User: How can a small protein grip a site of β-strands and loops, where backbone groups need hydrogen bonds and nonpolar side chains need shelter from water? My target is a FecR domain-containing protein from Comamonadaceae, and my binder is a 65-residue minibinder.

Target: MKLPLHHHPRWPGFLASILILVPLTTWSQAAQPAIGYVKTVTGMAWVISGELRARAEPGVAVLLGSQLRTEAQASMGVTFKDNTVMSFGPDTELTVDEFVYAPAQGQLGLGARLAKGTLNYVSGVIAKLKPDAVSVKTPTGIIGVRGTHFVAWVEEPK

Starting binder: MSEEKTSLLYVIDGEDNPLYVASDGSEMPDFKAYFEAQGQKVRPATEEEYKRFLERVAPILELAQ

Expert: The binder is modelled pairing its second strand with the target's V151 to E155 stretch, with two helices covering nearby side chains. Nothing here has been made or tested; structures and binding effects alike are computed.

User: In the first trial, is P18->Y with F35->M a gain, a loss or neutral for predicted binding?

Expert: Neutral. Binder loop residue 18 keeps its backbone bond to target E155 and adds packing on K158, while residue 35, in the first helix, loses target I143. These may offset each other.

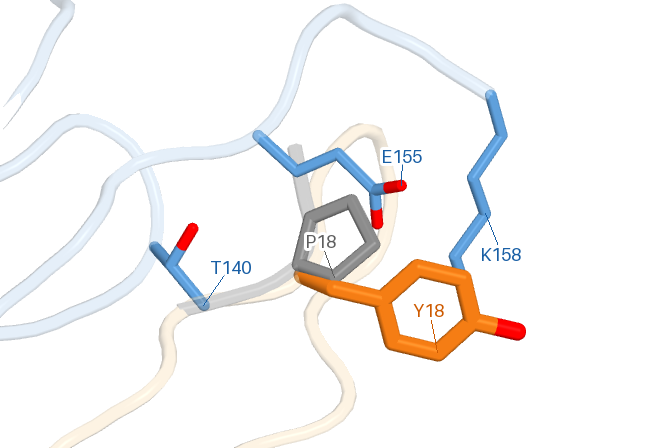
P18->Y beside T140, E155 and K158, with the old side chain gray, the new one orange and target residues blue. These views use one predicted model apiece and draw its polar contacts as dashes; only those that persist from model to model count as bonds in the text.

User: True or false: L19->I with L63->R is predicted to cost binding.

Expert: True. Branching closer to the backbone, second-strand I19 trades target T140 for G141 and V154. In the second helix, R63 replaces packing on target S75 and S87 with hydrogen bonds to T42 and S75. Either could be responsible.

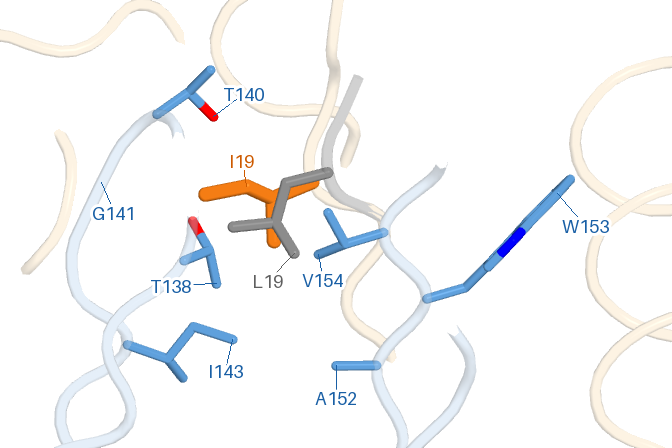
L19->I among target T138, T140, G141, I143 and V154.

User: Would you expect A22->M with Y34->S to loosen the hold?

Expert: No, the predicted hold tightens, making this the running best. Second-strand M22 keeps its backbone bond to target V151 and adds nonpolar packing there. First-helix S34 gives up tyrosine's packing on target I143, G144 and R146, while binder Q38 settles against I142. Neither substitution can be credited alone.

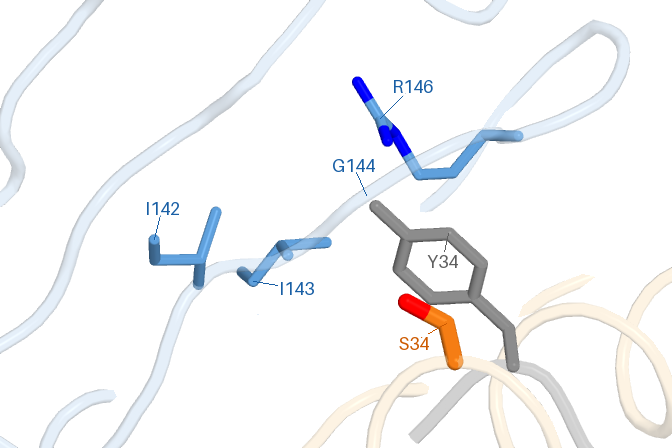
Y34->S near target I142, I143, G144 and R146.

User: Relative to the running best, is S34->H with I60->N predicted to raise or lower binding?

Expert: Lower it, by prediction. H34 adds hydrogen bonds to target I142, G144 and R146. Second-helix N60 adds others to S87, G89 and T118, but loses isoleucine's packing on T118 and L119. The new bonds may not repay the cost of stripping water from polar groups.

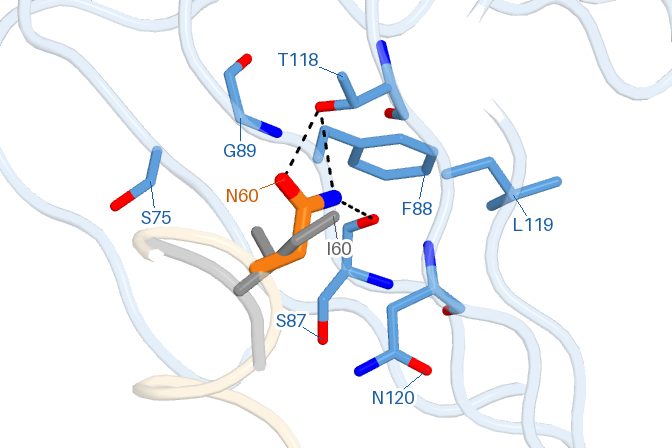
I60->N beside target S87, F88, T118, L119 and N120.

User: I only want variants predicted to improve binding. Does V21->A with E27->R qualify?

Expert: It doesn't; predicted binding goes down. Second-strand A21 is too short to retain valine's contact with target I143. First-helix R27 loses glutamate's hydrogen bonds to target T148 and lies against R146, where like charges may repel.

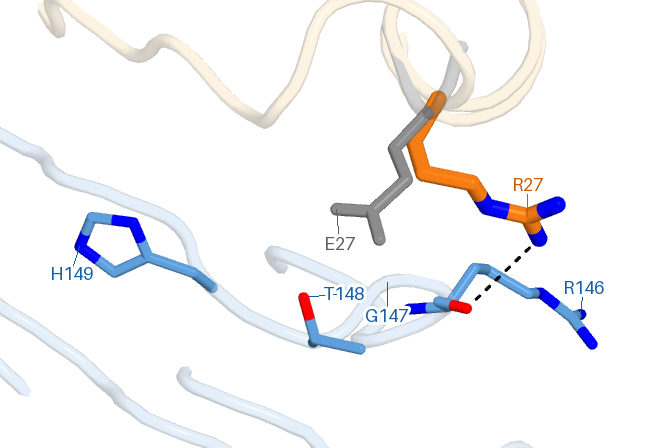
E27->R near target R146, G147 and T148.

User: Is F31->D with L63->Q expected to let the binder engage more strongly?

Expert: No, less strongly in the model. First-helix F31 covers target I143, R146 and F150, whereas aspartate only grazes R146. A charge beside that largely nonpolar patch is plausibly costly, though Q63 also trades packing on target S87 for a hydrogen bond to S75.

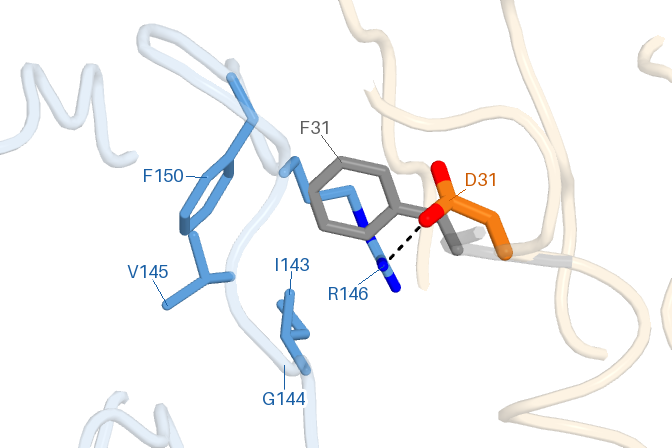
F31->D facing target I143, R146 and F150.

User: How would you label D16->R with A64->Y: gain, loss or neutral?

Expert: The prediction is neutral. Loop residue 16 rests on target P157 with either charge. At the second helix's end, Y64 turns a glancing contact with target H149 into packing and a hydrogen bond, without evident benefit.

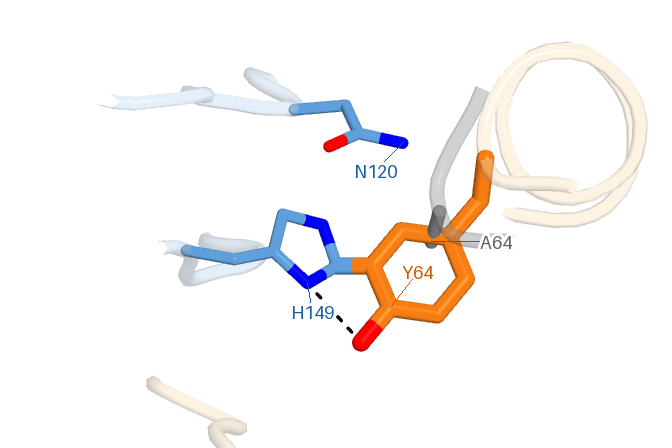
A64->Y near target N120 and H149.

User: True or false: F31->L with R56->K would cost some predicted binding.

Expert: False; predicted binding is retained. L31 only brushes target I143 and G144, but stays nonpolar. Second-helix K56 keeps its positive charge and packing on target W153, while losing T118 and arginine's hydrogen bond to the P90 backbone.

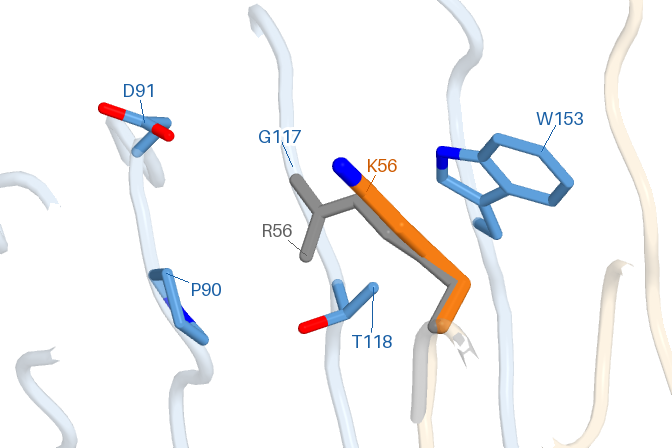
R56->K beside target P90, T118 and W153.

User: Would Q38->E with R56->F loosen the modelled hold?

Expert: Yes, it is expected to loosen. First-helix E38 lacks the amide that can donate a hydrogen bond to the target's I142 backbone. F56 keeps only W153, much as lysine does, so lost charge at 56 or the change at 38 may explain the difference.

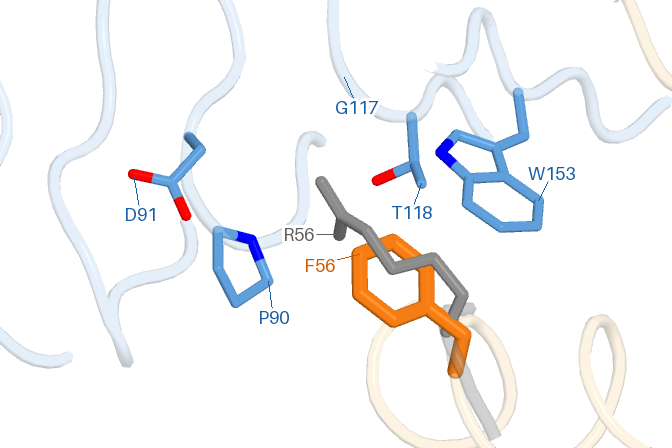
R56->F beside target P90, T118 and W153.

User: Would E27->Q with R52->H be expected to raise or lower binding?

Expert: Neither; predicted binding is unchanged. Q27 shifts its hydrogen bonding from target T148 to the G147 backbone. Second-helix H52 still packs on target W153 but loses the salt bridge to E155, which thus seems dispensable.

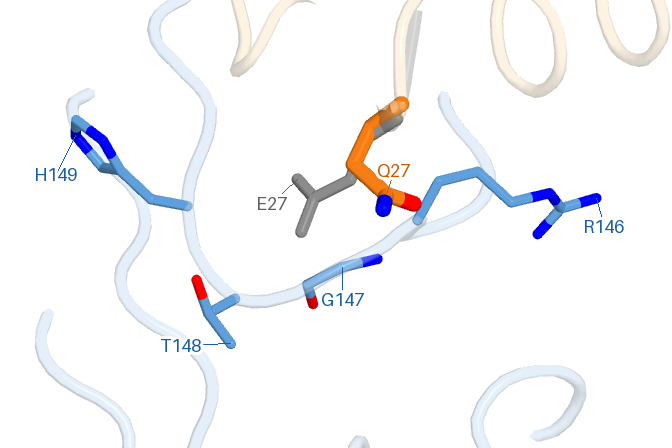
E27->Q near target R146, G147 and T148.

User: Does E4->Y with S7->W qualify as an improvement?

Expert: It does; predicted binding goes up, and this becomes the running best. Neither original residue touches the target steadily. First-strand W7 now packs on target H149 and F150, while loop Y4 skims N120 and H149. Tryptophan's broad ring is the likelier contributor, though it is not tried alone.

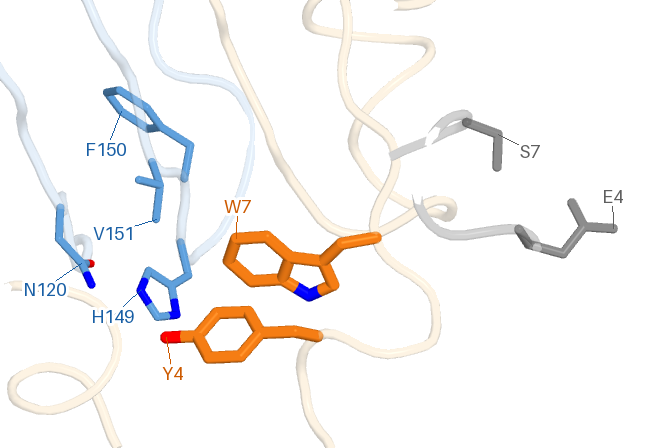
S7->W and E4->Y near target N120, H149 and F150, with the old binder laid onto the new pose.

User: On this background, is F31->L with R56->K predicted to engage the target more strongly?

Expert: No, about as strongly in the model. Leucine again gives up the ring's broad packing, here including target V145, and lysine keeps only W153. The contacts don't explain why this costs so little.

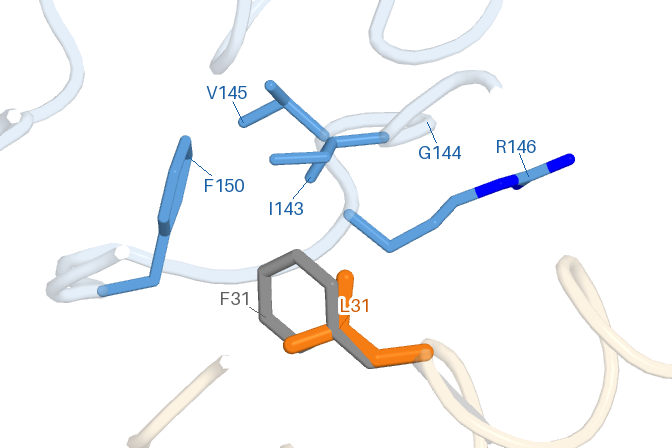
F31->L facing target I143, V145, R146 and F150.

User: Gain, loss or neutral: N17->Q with Q40->L?

Expert: Predicted neutral. Loop residue 17 keeps its contacts with target P139, T140, E155 and P157 despite the longer side chain. In another loop, L40 loses glutamine's hydrogen bond to the target's T140 backbone, perhaps one that water readily replaces.

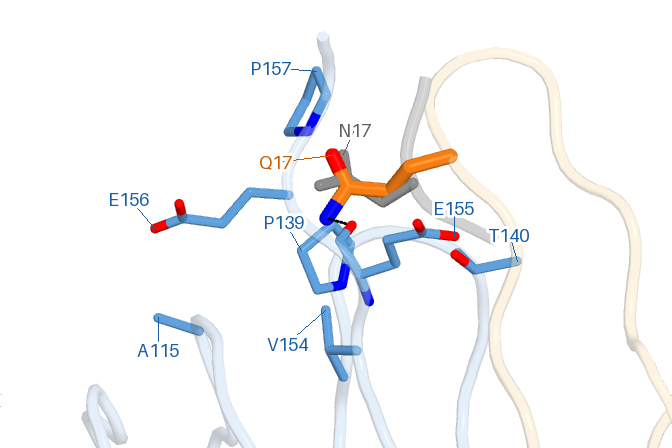
N17->Q among target P139, T140, E155 and P157.

User: True or false: R52->N with R56->F is expected to cost binding.

Expert: True, the prediction is a loss. N52 loses the salt bridge to target E155 and most contact with W153. F56 packs on T118 and W153 but cannot hydrogen-bond to P90. Since H52 and K56 are tolerated, reduced cover of W153 or removing both positive charges may matter.

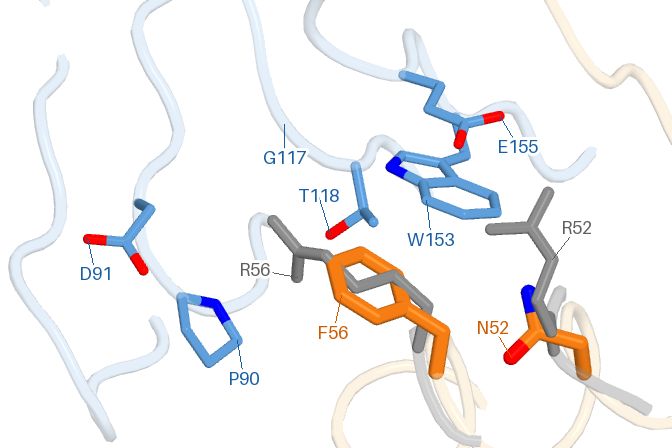
R56->F and R52->N around target P90, T118, W153 and E155.

User: Would you expect F31->L with Q40->L to loosen the hold?

Expert: No, the computed hold is unchanged. L31 again covers less of the target's I143 and F150 patch, and L40 drops the bond to T140. Both losses appear tolerable even together.

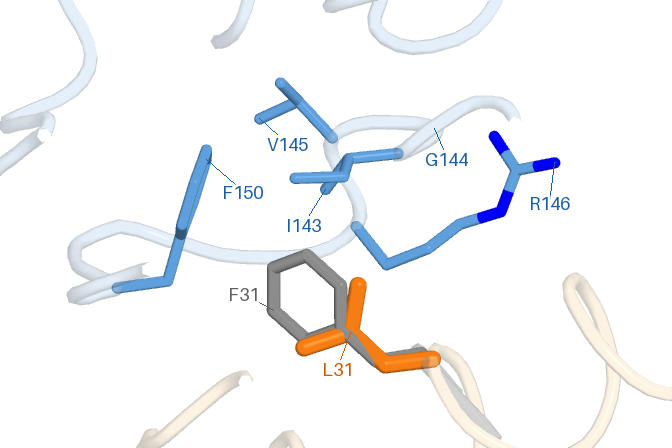
F31->L near target I143, G144 and F150.

User: Is Q40->L with R56->K predicted to raise or lower binding?

Expert: Neither, most likely. Hydrogen bonds to the target's T140 and P90 backbones both disappear, while K56 stays on W153, suggesting that neither bond is essential.

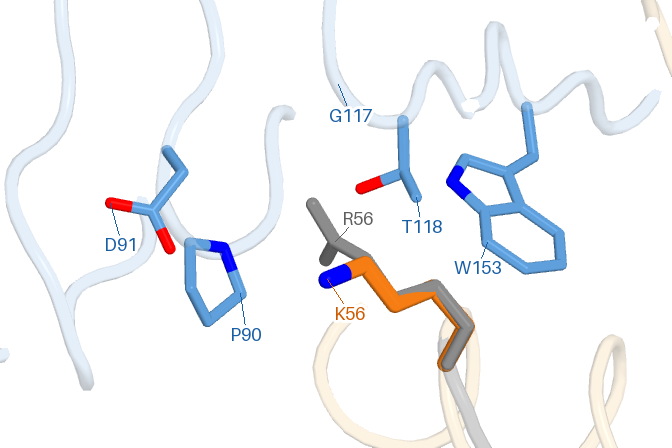
R56->K near target P90, T118 and W153.

User: Which design is best overall, and what does this target want?

Expert: The best carries A22->M, Y34->S, E4->Y and S7->W. It is predicted to bind far better than the start, with a confidently modelled interface.

Final binder: MSEYKTWLLYVIDGEDNPLYVMSDGSEMPDFKASFEAQGQKVRPATEEEYKRFLERVAPILELAQ

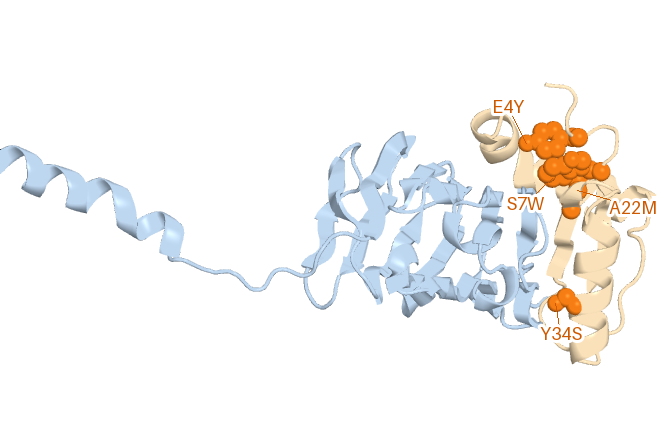
The whole final complex, target pale blue and binder pale orange, with side chains that differ from the start as orange spheres.

The predictions favor backbone pairing of binder residues 18, 20 and 22 with target E155, W153 and V151, surrounded by nonpolar cover. That means L19 and phenylalanine or leucine at 31 near target I143, I60 across S87 to N120, and W7 on H149 and F150. Methionine at 22 and a small serine at 34 succeed together, although M22's packing on V151 does not persist in the final model. Beside target W153, arginine or histidine suits binder position 52, and arginine or lysine suits 56.

They disfavor aspartate at 31, asparagine at 60, polar replacements for L63 and phenylalanine at 56, as well as I19, A21, R27, H34, E38 and N52. Each appears only in paired substitutions, so individual blame is uncertain. Above all, the predictions argue against trading nonpolar packing for extra hydrogen bonds.